Shaping a nanobody against an Hpt domain protein

The target is an Hpt domain-containing protein from Nostocales, possibly just one domain of the full protein. The site of interest is a face formed by its helices.

Target sequence: MNQGLSNFPDTQHSIDPAVLESLRVMLGNDEVIFAKVVQCYLEESPQLIQEISKSIHQQEAKNLAQTAHKLKSSSAAMGAMVIHNLCLKLENIGESGNLEGSVEQLYQLTQEFEKVETILQTKINNIQ

The binder is a 112-residue nanobody, which starts as: EVQLVESGGGLVQAGGSLRLSCVASGINFKIEFMAWYRQPPGNERDWVATIIFRYTTYADSVKGRFTVSRDNAKNTLYLQMNSLEPEDTATYYCWDPIKRIWGQGTLVTVSS

Predicted structure:
Amino acid sequence: MNQGLSNFPDTQHSIDPAVLESLRVMLGNDEVIFAKVVQCYLEESPQLIQEISKSIHQQEAKNLAQTAHKLKSSSAAMGAMVIHNLCLKLENIGESGNLEGSVEQLYQLTQEFEKVETILQTKINNIQ
Amino acid sequence: EVQLVESGGGLVQAGGSLRLSCVASGINFKIEFMAWYRQPPGNERDWVATIIFRYTTYADSVKGRFTVSRDNAKNTLYLQMNSLEPEDTATYYCWDPIKRIWGQGTLVTVSS
């Protein structure tokens, strides 16, 4: 999917709807289970972002790479491809051992997660 | 031009509490991503805490004792420090990681 190359990401593409629908189908079209899986992502992702922040500030490159990898994987499964790509960059930064640029990526990651959180919360609010 | 000014430092006894403030000035300044650092006497600056949007993170040495918060209406970042220990003695700085601007610092001395 082409998200565009401007300085202002399209918020409609913060979640790839085809990927999210594939997740729903994989879960047997059970809306309650789907909502629980989405809610788990919404609850766990802030903890991973906080650990990424701690790793950056304490210069813990290995932990940065490992934590970014976890969030990268769960975000791909959710269709959150902007988050996935930001986590890929953070994973690479951690693997290099040189954390230059990591603070800028952390800012963008956290900003994008707020958009994704709003979108996903709205989608599951009607399921109950 | 953005300037960061810390205040609220002073002398406090071990076990005590202190609240530091960091006032940000400048047109269109918004406190979204800020950090507290401290420099113990004769040592390098150590990370203490970060606030980024609604999320906070803490160094292990201060977790549970220190709380970072902000008041965007006043363009002020706070550090509430409880259960202070002599090892918390340092000059405390606020830091804007994106603009790469340090405050002037405020001295905290914790006596035993």

All structures here are modelled, and every effect on binding is a prediction, not a measurement. Residues are numbered sequentially along each chain, without an antibody numbering scheme. Each round makes substitutions in the best binder so far, called the template, and is judged against it.

Q: Round 1 pairs Ile52Thr with Tyr55Lys in CDR2. The starting binder has no reliable pose, so neither old residue has known contacts. Is predicted binding to the target diminished in this variant?

A: Yes, diminished. The pose remains uncertain, so contacts offer no explanation, and neither substitution can be blamed alone.

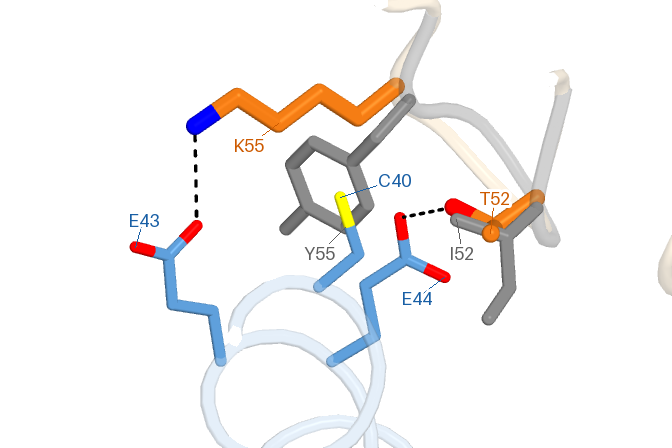
Ile52Thr and Tyr55Lys near target Cys40, Glu43 and Glu44, with the old binder laid onto the new pose, old side chains gray, new ones orange and target residues blue. The close-ups each come from a single predicted structure, whose polar contacts are dashed; the text follows the consensus of the predictions, so the two can differ.

Q: Round 2 tries Pro97Ile in CDR3, again with no known contacts. Does it sacrifice predicted binding strength?

A: Yes, strength is sacrificed. Removing proline frees the backbone, but with no trustworthy pose the cause stays open.

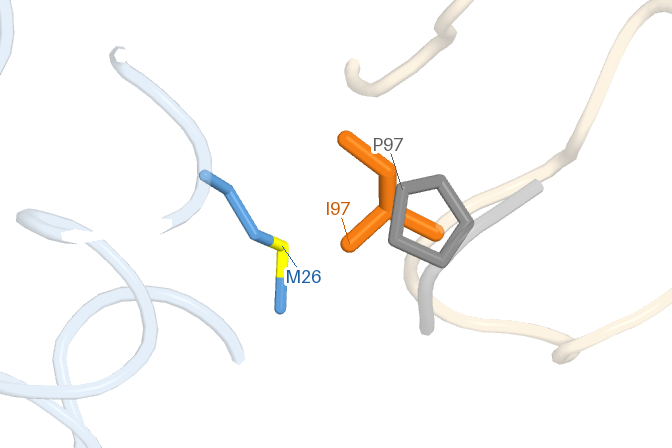
Pro97Ile near target Met26, with the old binder laid onto the new pose.

Q: Round 3 adds a hydroxyl in CDR2 with Phe53Tyr, at a ring with no established partners. Does computed binding rise?

A: No, it falls. This variant also lacks a dependable pose to explain why, and the starting binder remains the template.

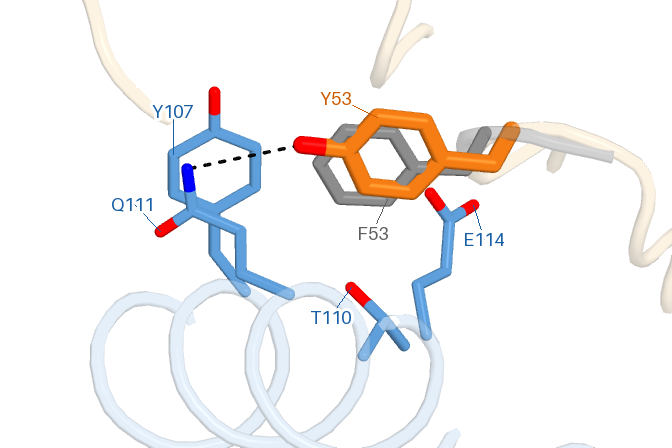
Phe53Tyr with target Tyr107, Thr110, Gln111 and Glu114.

Q: Round 4 makes Ile52Ser by itself, at a residue still without assigned contacts. Is predicted binding diminished?

A: No, it is greatly enhanced, and this becomes the template. A confident pose appears, with Ser52 resting against target Thr110 and hydrogen bonding to it. A small polar side chain probably lets CDR2 settle where the bulkier isoleucine could not.

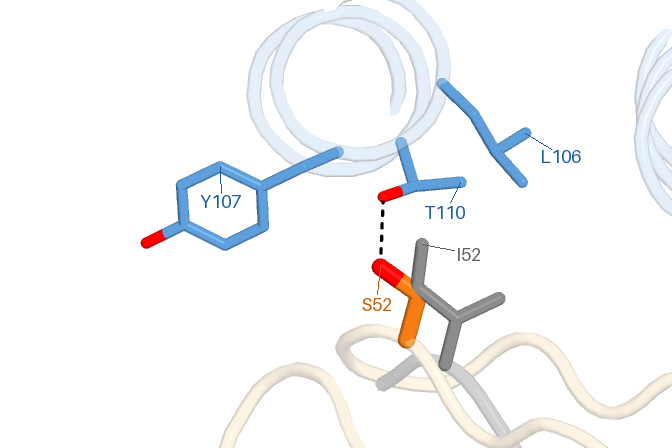
Ile52Ser with target Leu106, Tyr107 and Thr110.

Q: In round 5, Arg54Ser replaces a CDR2 arginine that lies against target Glu114 and forms a salt bridge with Glu117. Does it sacrifice modelled strength?

A: Yes, a great deal. Ser54 hydrogen bonds to target Glu114 through both side chain and backbone, and binder Tyr55 now touches that glutamate too. The salt bridge is gone, however, and neutral bonds seem a poor substitute for positive charge beside two acidic residues.

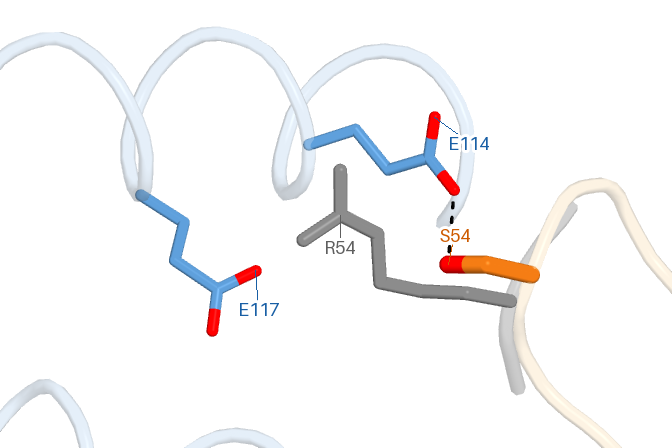
Arg54Ser with target Glu114 and Glu117.

Q: Round 6 brings Tyr55Gly. The tyrosine packs against target Pro46, Thr110 and Phe113 and hydrogen bonds to Glu117. Does predicted binding rise?

A: No, it falls steeply, and the pose becomes unreliable. Glycine leaves nothing to cover this largely nonpolar patch and loosens the loop, which suggests that the ring serves as an anchor.

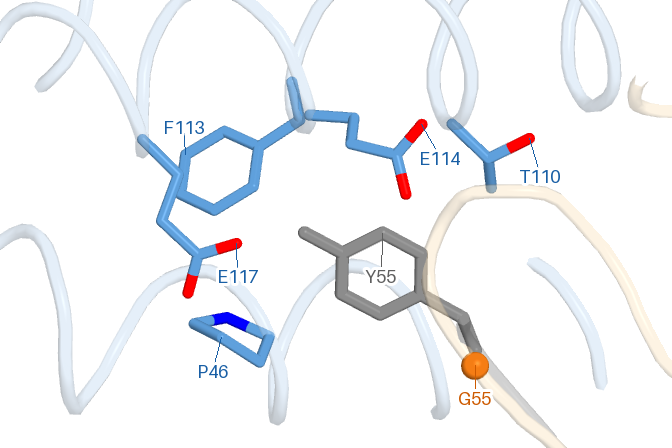
Tyr55Gly, laid onto the earlier pose, with target Pro46, Thr110, Phe113, Glu114 and Glu117.

Q: Round 7 moves to CDR1 with Phe33Val, where the ring meets target Val103, Leu106 and Tyr107. Is predicted binding diminished?

A: Yes, severely, and no convincing pose survives. Valine is hydrophobic too, but is probably too short to reach across these residues.

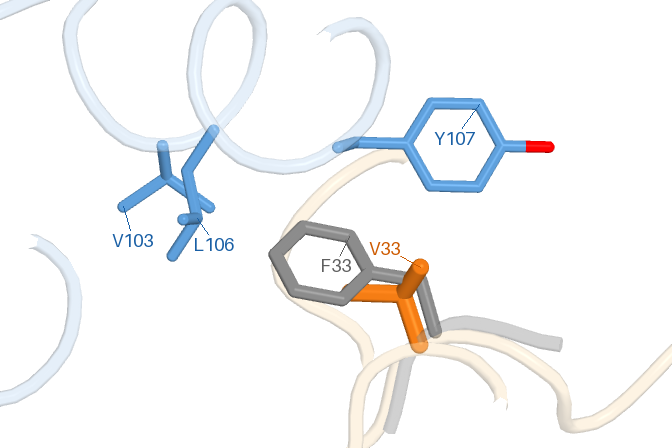
Phe33Val with target Val103, Leu106 and Tyr107.

Q: Round 8 combines Thr57His in CDR2 with Pro97Met. The threonine hydrogen bonds to target Ser53 and touches Lys54, while the proline touches target Val103. Does the pair sacrifice computed strength?

A: Yes, heavily, and the model no longer places the binder with confidence. Histidine may crowd a spot suited to threonine, or methionine may disturb CDR3; the two effects cannot be separated.

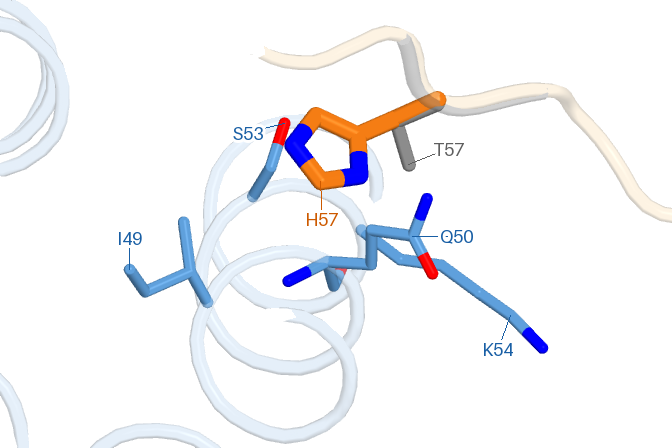
Thr57His, laid onto the earlier pose, with target Ile49, Gln50, Ser53 and Lys54.

Q: Round 9 tests Ile98Leu in CDR3, where isoleucine sits against target Glu104 and Tyr107. Does predicted binding rise?

A: Yes, it rises, and Leu98 joins the template. It touches the same two residues, while binder Tyr55 loses contact with target Pro46 and binder Pro97 with target Val103. The contacts do not explain the gain, though leucine's different branching may fit more comfortably.

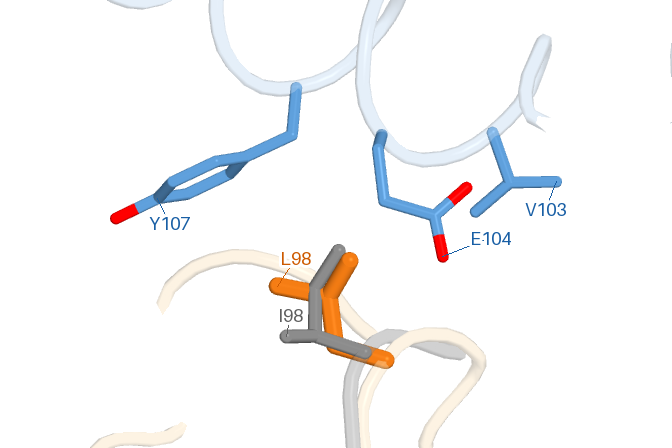
Ile98Leu with target Val103, Glu104 and Tyr107.

Q: Round 10 introduces Phe53His. The phenylalanine lies across target Tyr107, Thr110, Gln111 and Glu114. Is modelled binding diminished?

A: No, it is about the same, and the template stands. His53 keeps those partners and adds hydrogen bonds to target Thr110 and the backbone of Gln111, while binder Tyr55 picks up target Glu114. The new bonds may only repay the cost of taking a polar ring out of water.

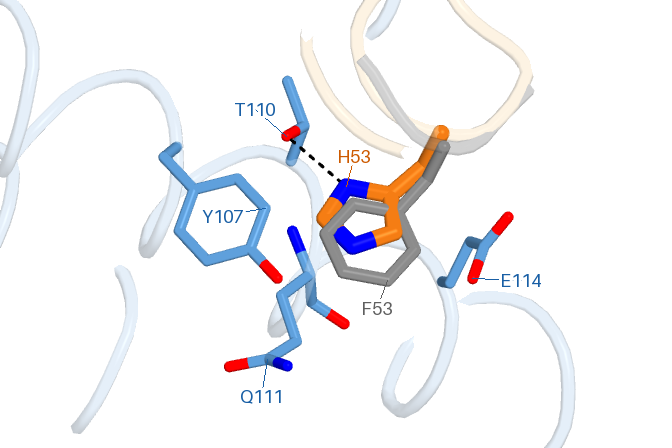
Phe53His with target Tyr107, Thr110, Gln111 and Glu114.

Q: Round 11 couples Tyr55His with Leu98Ile. The tyrosine contacts target Thr110 and Phe113 and hydrogen bonds to Glu117; the leucine contacts target Glu104 and Tyr107. Do they sacrifice predicted strength?

A: Yes, by a wide margin. His55 touches target Ile49, Thr110 and Phe113 without the bond to Glu117, and Ile98 keeps leucine's partners. Undoing round 9 probably costs something, and histidine may be too polar for this patch, but its share is not isolated.

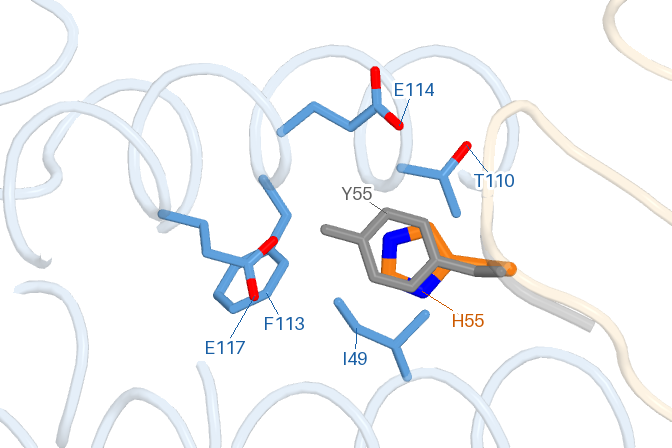
Tyr55His with target Ile49, Thr110, Phe113, Glu114 and Glu117.

Q: Round 12 makes Tyr55Phe, keeping the ring that meets target Thr110 and Phe113 but removing the hydroxyl that bonds to Glu117. Does computed binding rise?

A: Yes, it rises, giving a new template. Phe55 nestles among target Pro46, Ile49, Thr110 and Phe113, and binder Arg54 trades a salt bridge with target Glu114 for a backbone hydrogen bond to it. Nonpolar packing apparently matters more here than the hydroxyl's bond.

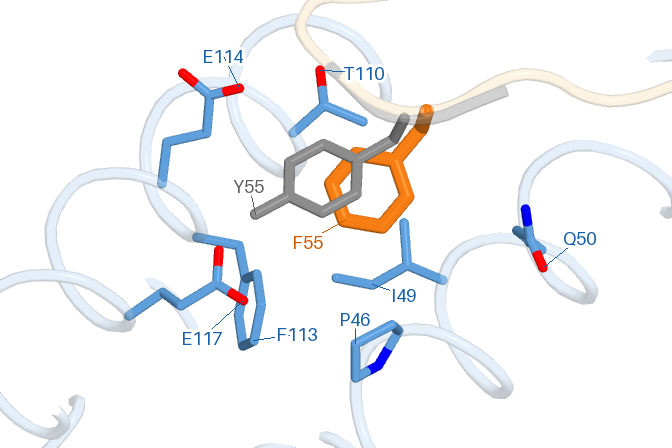
Tyr55Phe with target Pro46, Ile49, Gln50, Thr110, Phe113, Glu114 and Glu117.

Q: Round 13 tries Phe33Gln, replacing the ring that covers target Val103, Leu106 and Tyr107. Is predicted binding diminished?

A: Yes, diminished. Gln33 touches only target Tyr107, so it likely gives up hydrophobic contact with no hydrogen bond in return.

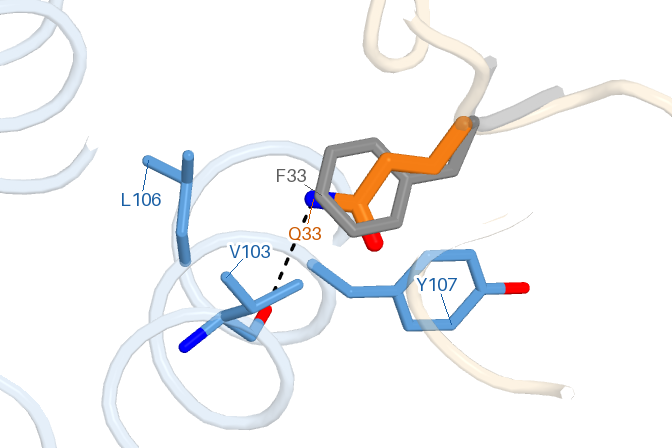
Phe33Gln with target Val103, Leu106 and Tyr107.

Q: Round 14 makes Arg54Lys. The arginine forms a salt bridge with target Glu117, and its backbone hydrogen bonds to Glu114. Does this sacrifice modelled strength?

A: No, strength is roughly preserved, and the template keeps arginine. Lys54 retains both interactions and also touches target Phe113. Set beside the serine result, this suggests that a long, positive side chain is what counts.

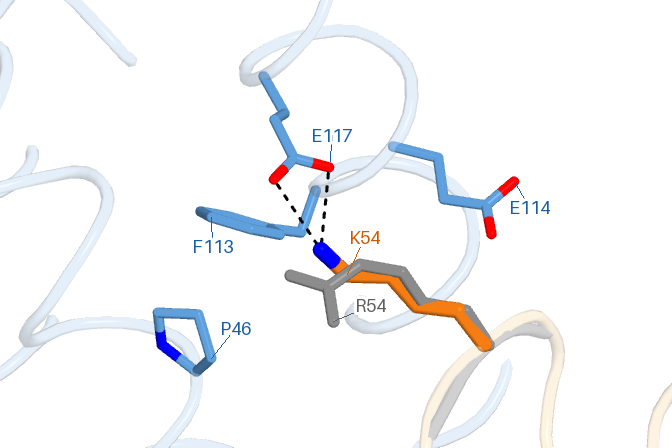
Arg54Lys with target Pro46, Phe113, Glu114 and Glu117.

Q: Round 15 pairs Phe33Gln with Pro97Glu. The phenylalanine covers target Val103, Leu106 and Tyr107, and in this template's model the proline again touches Val103. Does predicted binding rise?

A: Yes, it rises, and both substitutions enter the template. Glu97 hydrogen bonds to target His57 and packs against it and Val103. Gln33 now hydrogen bonds to the target backbone at Val103 and Tyr107 while touching Leu106 and Tyr107. Since Phe33Gln alone is unfavorable on the same template, Glu97 makes the difference, perhaps partly by helping the glutamine settle. Whether it would help beside Phe33 is untested.

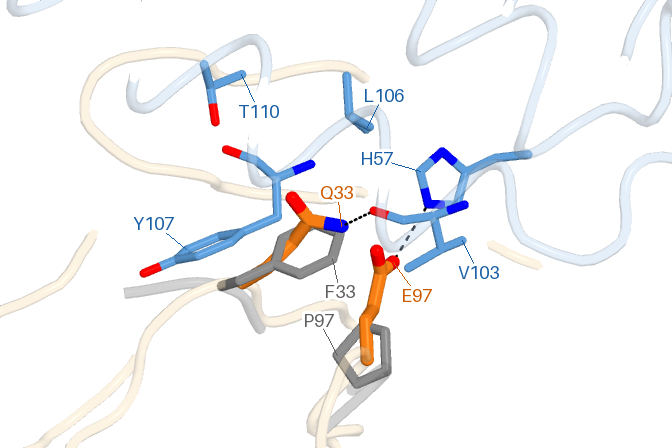
Phe33Gln and Pro97Glu with target His57, Val103, Leu106, Tyr107 and Thr110.

Q: Round 16 makes Tyr58Arg in CDR2, where the tyrosine only grazes target Lys54 and Gln58. Is computed binding diminished?

A: No, it is essentially undiminished, and the template stays. Arg58 just brushes target Lys54, probably too loosely for their like charges to matter.

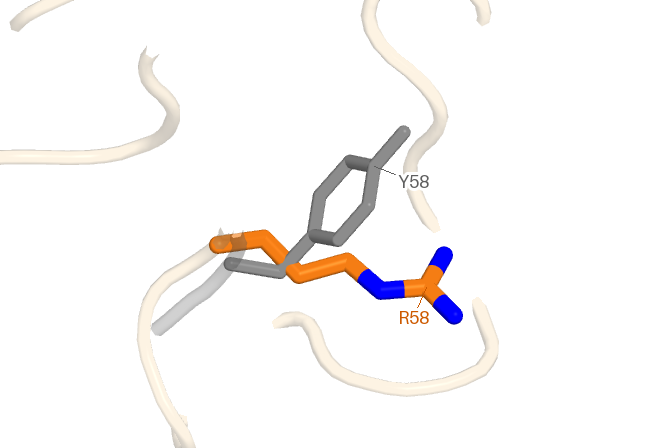
Tyr58Arg, with no target residue close enough to draw.

Q: Round 17 tries Tyr58Leu at the same tyrosine, with its faint contacts to target Lys54 and Gln58. Does it sacrifice predicted strength?

A: No, strength is about level, and the template is unchanged. Leu58 also only skims target Lys54. That aromatic, charged and aliphatic side chains fare alike suggests this position contributes little.

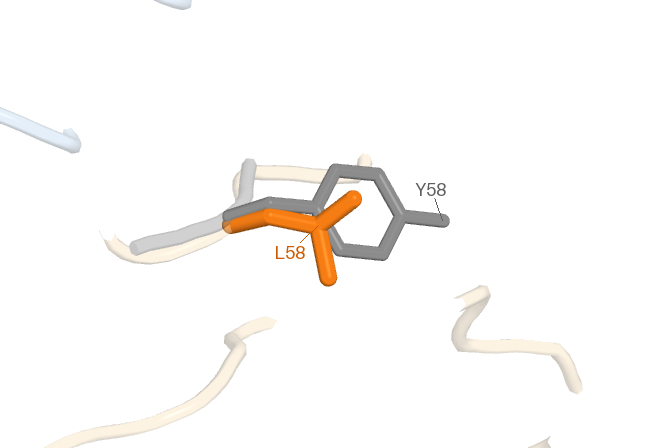
Tyr58Leu, with no target residue close enough to draw.

The best design overall is the round 15 template, carrying Phe33Gln, Ile52Ser, Tyr55Phe, Pro97Glu and Ile98Leu. Its interface is confidently modelled, and it is predicted to bind far better than the start.

Final sequence: EVQLVESGGGLVQAGGSLRLSCVASGINFKIEQMAWYRQPPGNERDWVATISFRFTTYADSVKGRFTVSRDNAKNTLYLQMNSLEPEDTATYYCWDELKRIWGQGTLVTVSS

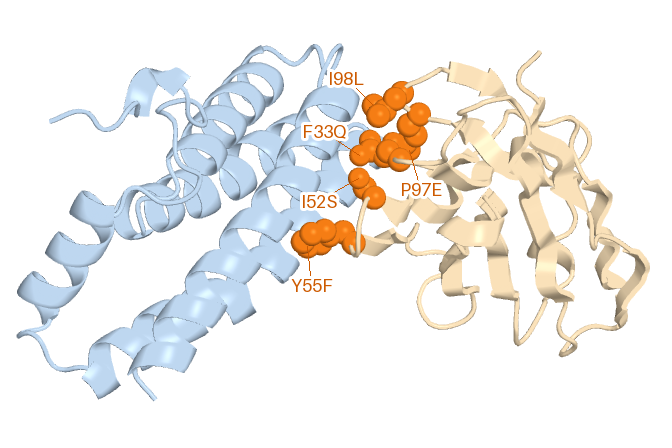
The final complex, with the target pale blue, the binder pale orange and side chains that differ from the start as orange spheres.

What does this target want from a binder? In CDR2, the predictions favor a small serine at 52 to bond with target Thr110, and a ring at 53, phenylalanine or histidine, across target Tyr107 to Glu114. They favor arginine or lysine at 54 for target Glu117, and a nonpolar phenylalanine at 55 for the patch around target Pro46, Ile49 and Phe113.

In the other loops, they favor leucine at 98 against target Glu104 and Tyr107, and glutamine at 33 together with glutamate at 97, which reaches target His57. With proline at 97, phenylalanine is the preferred residue at 33.

Other modelled contacts are not tested singly. Binder Glu32 bonds to target Tyr107, Thr50 to target His57, Thr56 through its backbone to target Gln50, and Thr57 to target Ser53. Framework Trp47 lies against target Lys54, His57 and Gln58, while binder Asp60 and Arg100 form salt bridges with target Lys54 and Glu104, respectively.

The predictions argue against bulky isoleucine at 52, losing the charge at 54, removing the ring at 55 and shrinking 33 to valine. They show little to gain at binder position 58, and no assured reward for extra hydrogen bonds that come at the expense of charge pairing or nonpolar packing.